Q: Here are the two sequences.

The target, a helix-turn-helix protein from Actinomycetes (possibly one domain of it): MSQRPSPRGGTEAHPRDRPEYLVTEELAARFRTADSTIRYWRMIGYGPRGVKVGRRVLYSLAEVEKFEAELAASSETA

The starting binder, a nanobody numbered sequentially along its chain: QVQLVESGGGLVQAEGSLRLSCLVSGDGAILPGAGWYRQAPGKQREFVARINYYGEIAYADSVRGRFTISKDNSKKTLYLQMGSLQPEDTAVYYCRLEFFSSYWGQGTQVTVSS

Predicted complex (target, then binder):
Amino acid sequence: MSQRPSPRGGTEAHPRDRPEYLVTEELAARFRTADSTIRYWRMIGYGPRGVKVGRRVLYSLAEVEKFEAELAASSETA
Amino acid sequence: QVQLVESGGGLVQAEGSLRLSCLVSGDGAILPGAGWYRQAPGKQREFVARINYYGEIAYADSVRGRFTISKDNSKKTLYLQMGSLQPEDTAVYYCRLEFFSSYWGQGTQVTVSS
């Protein structure tokens, strides 16, 4: 689905000024991987830390960005 | 691929201490999860300790309070600090990466004399 244009960027399926939460399928899309990969990460204790809210696991943008920073740092150890 | 190099084993007197290290080398090495196992002569290999990506730790009951697992992601190294060692801790200790396929080191011998 094409992204709606925004005059400021950082627009909106989610709140603009505050930490947002991703659900499993949004996290999978962000990493260009399958939902099952994200569920496997949860099973083994890997990836961004999620918070269980009812039947859903939510991933704050802060935790996702922390994980991305750690991946970037480790890719430079070669 | 991925290689595991264990070190720090040896002979130690009862009540002594050793620190084992396991260096993980190869491509893409964040430690997604890792652990220590041991095998005494004539026994099955048994779980000792593991640590996941978040740093959450589990120990076998027989070593809780005496052994400490840790990791250093920047050095790609897993550690096992073993204190209050007893003769029954005598075994070959193996490190292992924990995910869909398991990688094992060659093992390092720990011998605890009374």
């Amino acid at each position: 689905m094409s992204q709606r244009p925004s005059p400021r960027g950082g627009t909106e399926a989610h709140p603009r000024d505050r930490p947002e939460y991703l659900v499993t399928e949004e996290l999978a899309a962000r990493f260009r991987t399958a939902d099952s990969t994200i569920r496997y990460w949860r099973m083994i204790g890997y990836g961004p830390r999620g918070v269980k809210v009812g039947r859903r696991v939510l991933y704050s943008l802060a935790e996702v960005e922390k994980f991305e920073a750690e991946l970037a740092a480790s890719s430079e150890t070669a | 691929q991925v290689q595991l190099v264990e070190s720090g084993g040896g002979l130690v007197q009862a009540e002594g201490s050793l620190r084992l290290s396991c260096l993980v080398s190869g491509d893409g090495a964040i430690l997604p999860g890792a652990g220590w196992y041991r095998q005494a002569p004539g026994k099955q290999r048994e779980f000792v300790a593991r640590i996941n990506y978040y740093g959450e730790i589990a120990y076998a009951d027989s070593v809780r309070g005496r052994f400490t697992i840790s990791k250093d992601n920047s050095k790609k190294t897993l550690y096992l600090q073993m204190g209050s060692l007893q003769p029954e801790d005598t075994a070959v200790y193996y490190c292992r990466l924990e995910f869909f396929s398991s990688y094992w080191g060659q093992g390092t011998q720990v011998t605890v004399s009374s």

Where do they meet?

A: The site spans the target's helical residues Y40, W41 and I44, a loop running G45, Y46, G47, P48 and R49, and a helical stretch including F67, E70, L71, S74 and T77. All structures and outcomes here are model predictions, untested by experiment.

In the binder's CDR1, I30 rests on target L71 and S74, and P32 on Y46. In CDR2, N52, Y53 and Y54 lie along the target loop, while E56 forms a salt bridge with R49. CDR3's F100 meets target Y40, and framework K76 hydrogen-bonds to T77. Each design mutates the parent sequence, meaning the best binder so far, and is compared with it.

Q: Say we engineer Y54→N into the binder. Gain, loss, or no real change in binding?

A: A large predicted loss, so the parent stays. In CDR2, Y54 lies against the target loop from G45 to R49 and hydrogen-bonds to the backbone of Y46, G47 and P48. With asparagine, no reliable bound structure emerges. It can form hydrogen bonds, but probably lacks the reach and broad face needed here.

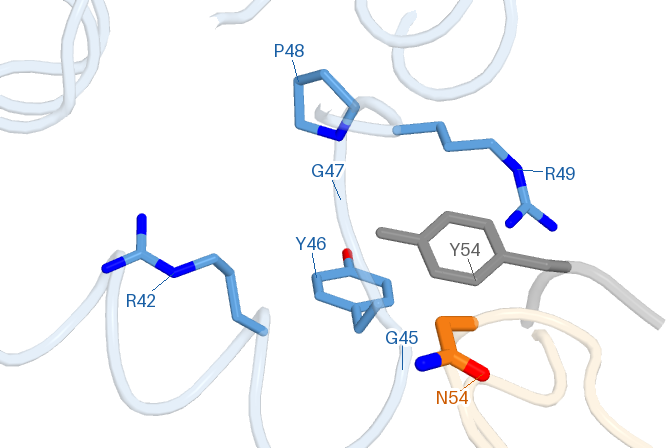
Y54→N laid onto the parent's pose near target G45 to R49, with the old side chain gray, the new one orange and target residues blue. Throughout, dashed lines are the polar contacts of just the one model drawn; a bond that most other predictions lack is treated as absent in the text.

Q: Tell me whether the A34→M variant gains or loses affinity for the target.

A: It gains predicted affinity and becomes the parent. Neither residue at this CDR1 position keeps contact with the target, yet binder I30 now packs against target E70, and F99 against I44. The larger methionine may support the binding loops from within the nanobody.

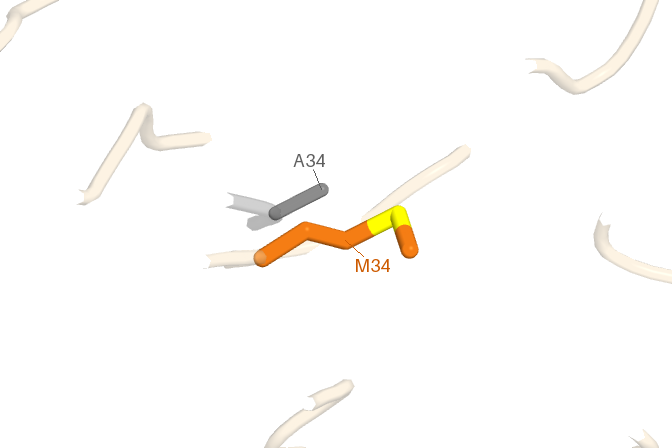
A34→M, with no target residue close enough to draw.

Q: Statement: G28→I + F100→R would impair recognition of the target. True?

A: Not true; recognition is predicted to improve, and both mutations carry forward. In CDR1, G28 only grazes target S74, T77 and A78, and isoleucine has no lasting contact. In CDR3, R100 gives up phenylalanine's packing on target Y40 but keeps the backbone hydrogen bond to it. Elsewhere, binder A29 gains a backbone hydrogen bond to S74, I30 reaches F67, and Y53 packs against E70. The loops may sit better, but neither mutation can be credited alone.

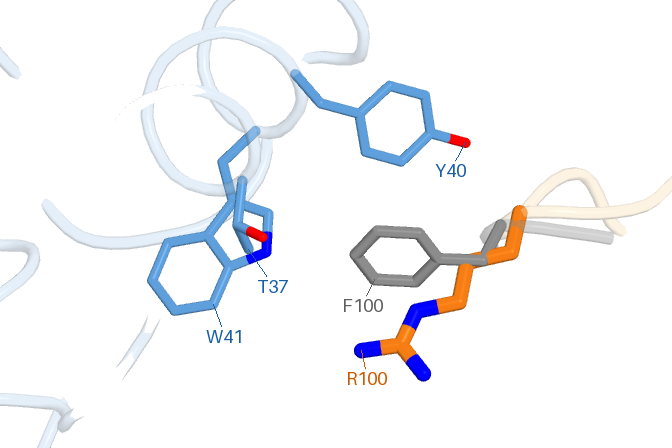
F100→R beside target T37, Y40 and W41.

Q: What is the expected binding outcome of I30→V + G55→D?

A: Probably unchanged binding, so the parent stays. I30 packs against target F67, E70 and L71; the shorter valine keeps E70 and L71 but misses F67. Position 55 in CDR2 has no steady contact either way. Reaching F67 from position 30 seems dispensable.

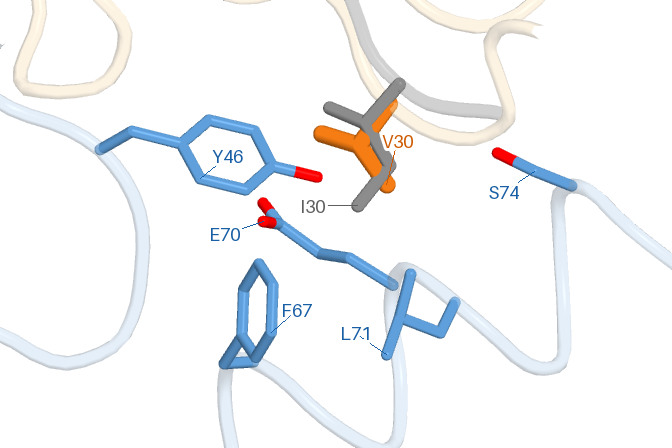
I30→V among target Y46, F67, E70, L71 and S74.

Q: Suppose we introduce I30→T + F99→Y. Gain, loss, or no real change?

A: No real change is predicted, and neither is kept. T30 also misses target F67, but retains E70 and L71 and hydrogen-bonds to Y46. In CDR3, Y99 preserves phenylalanine's packing on target I44 and Y46, adding contact with Y40 and a hydrogen bond to W41. Binder Y53 stops packing against E70. These shifts may offset one another, and new hydrogen bonds often just replace bonds to water.

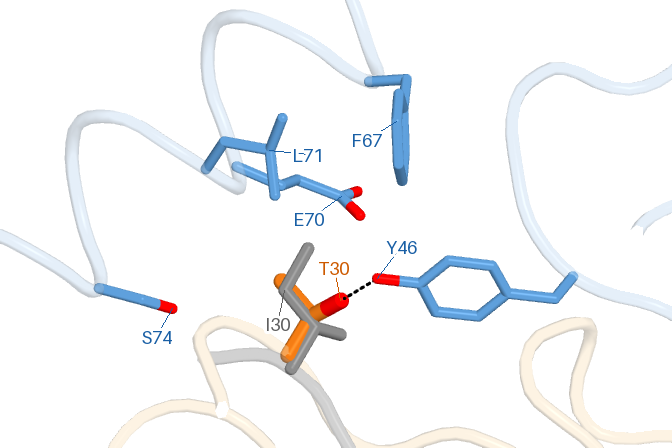
I30→T among target Y46, F67, E70, L71 and S74.

Q: Does the A29→S variant gain or lose affinity?

A: Neither; predicted affinity is about the same, and alanine stays. Both residues at this CDR1 position make a backbone hydrogen bond to target S74, so serine's hydroxyl apparently adds little.

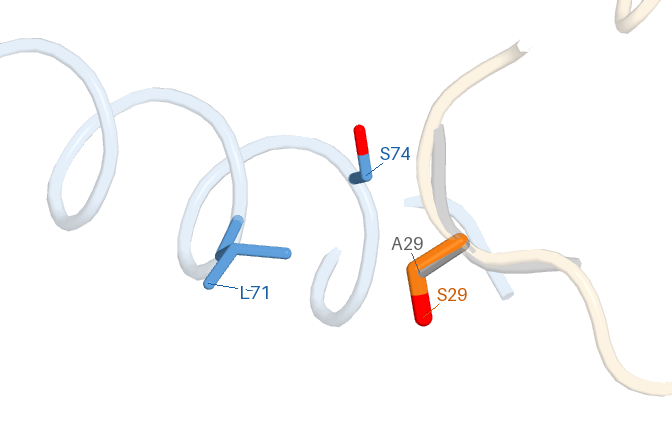
A29→S near target L71 and S74.

Q: Statement: Y54→N would impair recognition in the current parent. True?

A: True, recognition is predicted to suffer badly, and tyrosine stays. Y54 still packs against target G45, Y46, G47 and R49 and hydrogen-bonds to the loop's backbone, while the variant again has no dependable pose. The improvements elsewhere apparently cannot replace this ring.

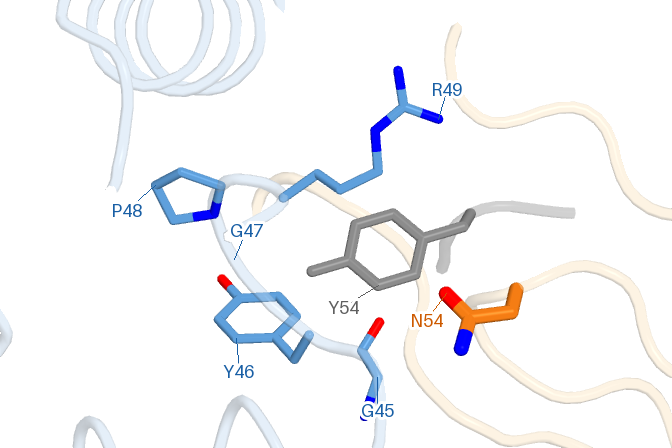
Y54→N beside target G45, Y46, G47, P48 and R49.

Q: What binding outcome is expected for Y53→V?

A: Probably much diminished binding, so it is dropped. Y53 in CDR2 makes a backbone-to-backbone hydrogen bond with target G45, packs against Y46, G47, F67 and E70, and hydrogen-bonds to E70. It thus bridges loop and helix. The valine variant cannot be placed confidently, which suggests that a small hydrophobic side chain cannot span that gap.

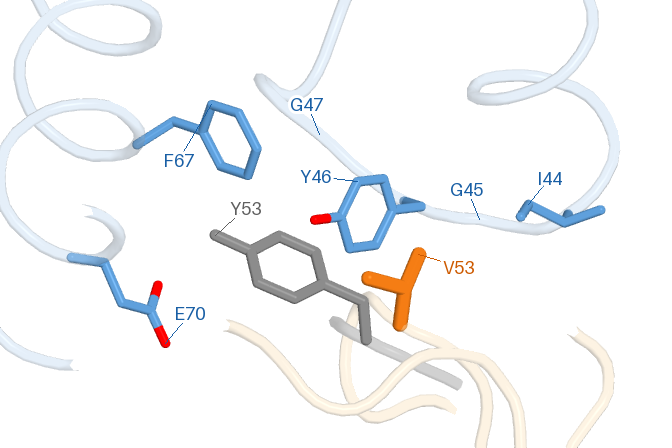
Y53→V laid onto the parent's pose, with target I44 to G47, F67 and E70.

Q: Say we build in I30→K + N52→W. Gain, loss, or no real change?

A: A large predicted loss, with neither mutation retained. In the parent, I30 sits against target F67, E70 and L71, while N52 just brushes I44 and G45. The variant yields no trustworthy complex. Lysine may put a charge against a partly hydrophobic patch, or tryptophan may crowd the target loop; the pair cannot tell us which, if either, dominates.

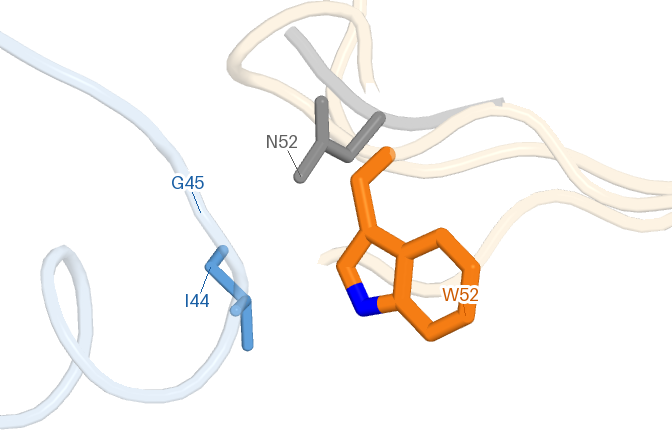
N52→W laid onto the parent's pose near target I44 and G45.

Q: Tell me whether the F99→R variant gains or loses affinity.

A: It loses a great deal of predicted affinity, so phenylalanine stays. F99 packs against target I44 and Y46, whereas arginine merely skims Y40. Binder I30 also loses F67, and R100 loses its backbone hydrogen bond to Y40. Since the earlier tyrosine preserves the packing, this hydrophobic patch seems to suit an aromatic ring better than a flexible, charged chain.

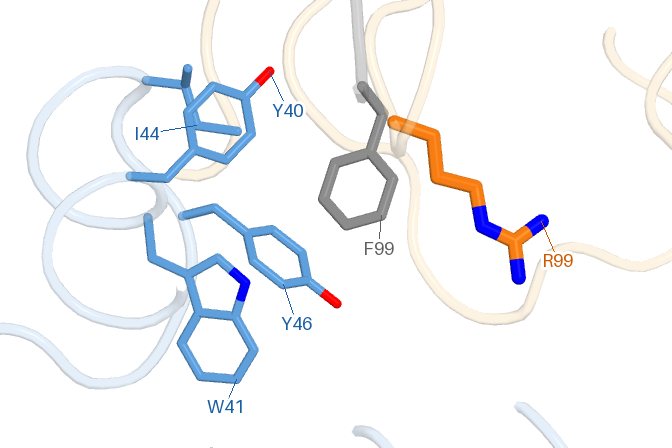
F99→R near target Y40, W41, I44 and Y46.

Q: Statement: Y53→D would impair recognition. True?

A: True; the predicted impairment is severe, and the parent stands. In place of tyrosine's bridge from the target loop to F67 and E70, there is no credible bound arrangement. Aspartate's charge may repel E70, but neutral valine fares badly too, so losing the large ring is the likelier shared cause.

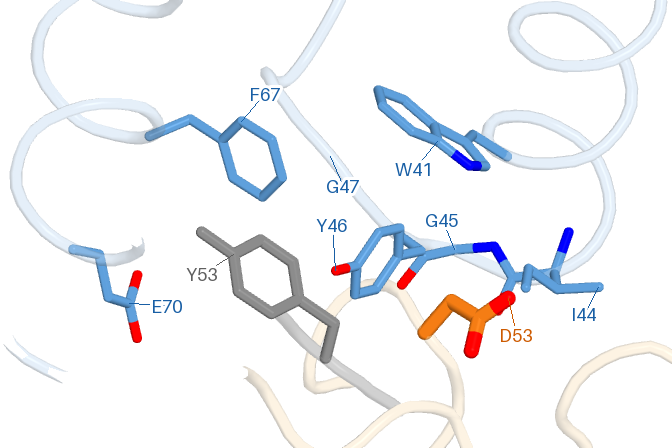
Y53→D laid onto the parent's pose, with target W41, I44 to G47, F67 and E70.

Q: What should we expect from G33→L?

A: Probably improved binding, and this design becomes the parent. G33 in CDR1 has no steady target contact, while leucine packs against target I44. It plausibly covers more of the hydrophobic surface that binder F99 already touches.

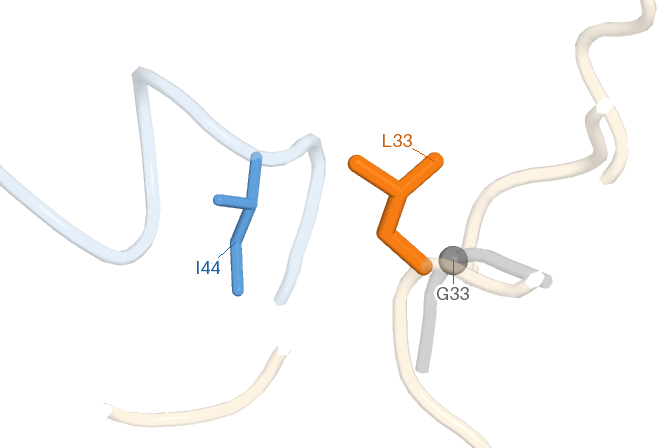
G33→L beside target I44.

Q: Suppose we make S101→R. Gain, loss, or no real change?

A: No real change in predicted binding, so serine stays. Either side chain at this CDR3 position only grazes target Y40, and the added charge finds no evident partner.

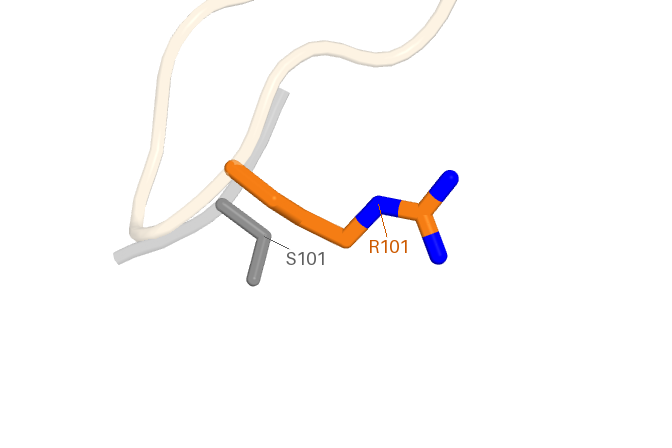
S101→R, with no target residue near enough to show.

Q: Does the A58→E variant gain or lose affinity?

A: Neither; computed affinity holds level, and the parent is retained. This CDR2 position has no lasting target contact as alanine or glutamate, so the charge probably sits in solvent.

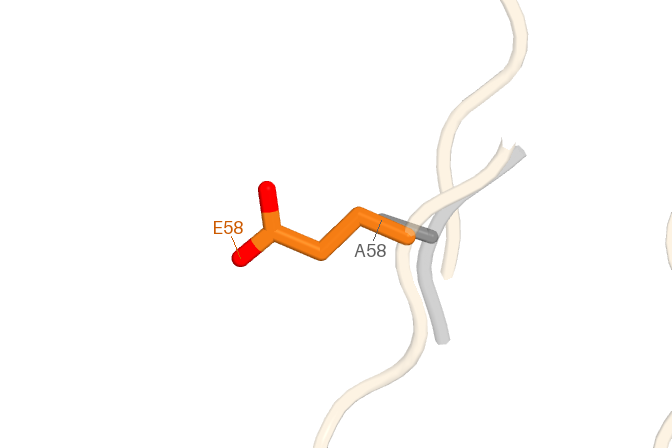
A58→E, with no target residue within drawing range.

Q: Statement: G55→D on its own would impair recognition. True?

A: Not true; predicted recognition stays steady, and glycine remains. Neither residue engages the target consistently. Binder N73 gains a hydrogen bond to target S74, but that brings no clear benefit.

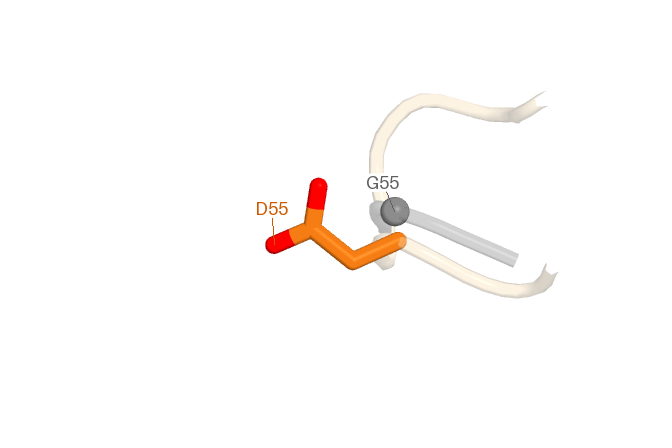
G55→D, with no target residue close enough to draw.

Q: What is the expected binding outcome of S101→R + S102→T?

A: Probably unchanged binding, so neither is adopted. R101 brushes target Y40 just as serine does, and position 102 has no steady contact before or after. This part of CDR3 seems peripheral.

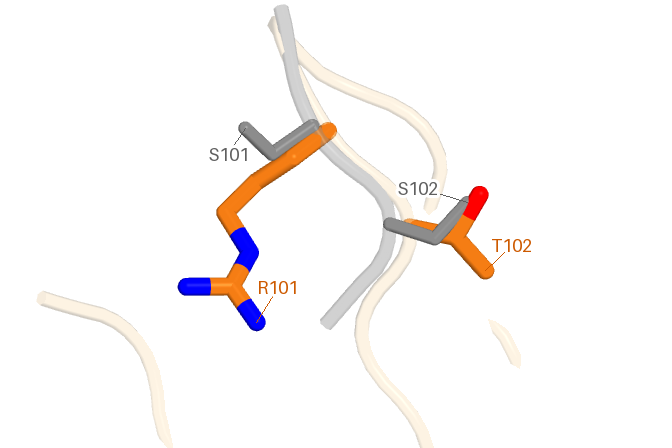
S101→R + S102→T, with no target residue near enough to show.

Q: Say we engineer in I57→T. Gain, loss, or no real change?

A: No real change is predicted, and the parent stays. Neither side chain at this CDR2 position holds a target contact, which may be why the added polarity matters little.

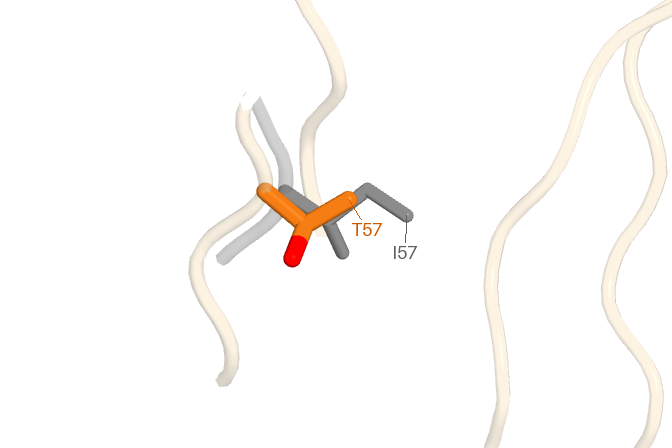
I57→T, with no target residue within drawing range.

Q: Which design is best overall?

A: The one carrying G28→I + G33→L + A34→M + F100→R. It is predicted to bind far better than the starting binder, with a confidently modelled interface.

Its sequence is: QVQLVESGGGLVQAEGSLRLSCLVSGDIAILPLMGWYRQAPGKQREFVARINYYGEIAYADSVRGRFTISKDNSKKTLYLQMGSLQPEDTAVYYCRLEFRSSYWGQGTQVTVSS

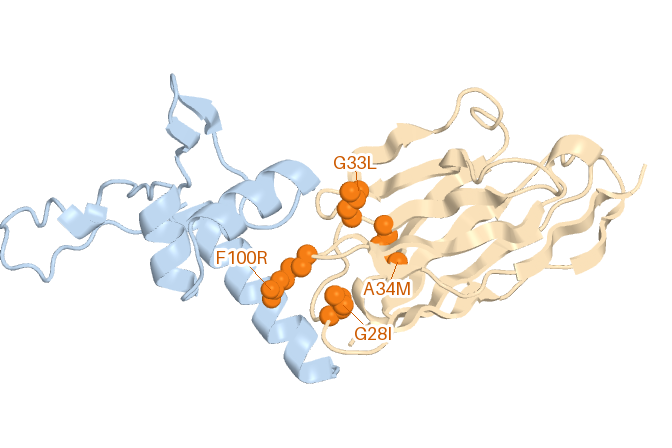
The final complex, with the target pale blue, the binder pale orange and side chains that differ from the start as orange spheres.

Q: What does this target want from a binder?

A: The predictions favor large aromatic side chains at binder positions 53 and 54: Y53 bridges the target loop to F67 and E70, and Y54 lies along that loop, hydrogen-bonding to its backbone. They also favor an aromatic at 99 against target I44 and Y46, leucine at 33 against I44, and methionine at 34, probably as internal support. I28 and R100 help as a pair.

Position 30, against target E70 and L71, appears to accept isoleucine, valine or threonine. Binder P32 on Y46, E56's salt bridge to R49, and E98's hydrogen bond to Y40 are present in the final model, though no mutation probes them.

The predictions argue against small replacements at 53 or 54, arginine at 99, and the combination I30→K + N52→W. The mutations tried at 29, 55, 57, 58, 101 and 102 make little difference, so the modelled priority is to keep the aromatic contacts and cover the hydrophobic surface around target I44.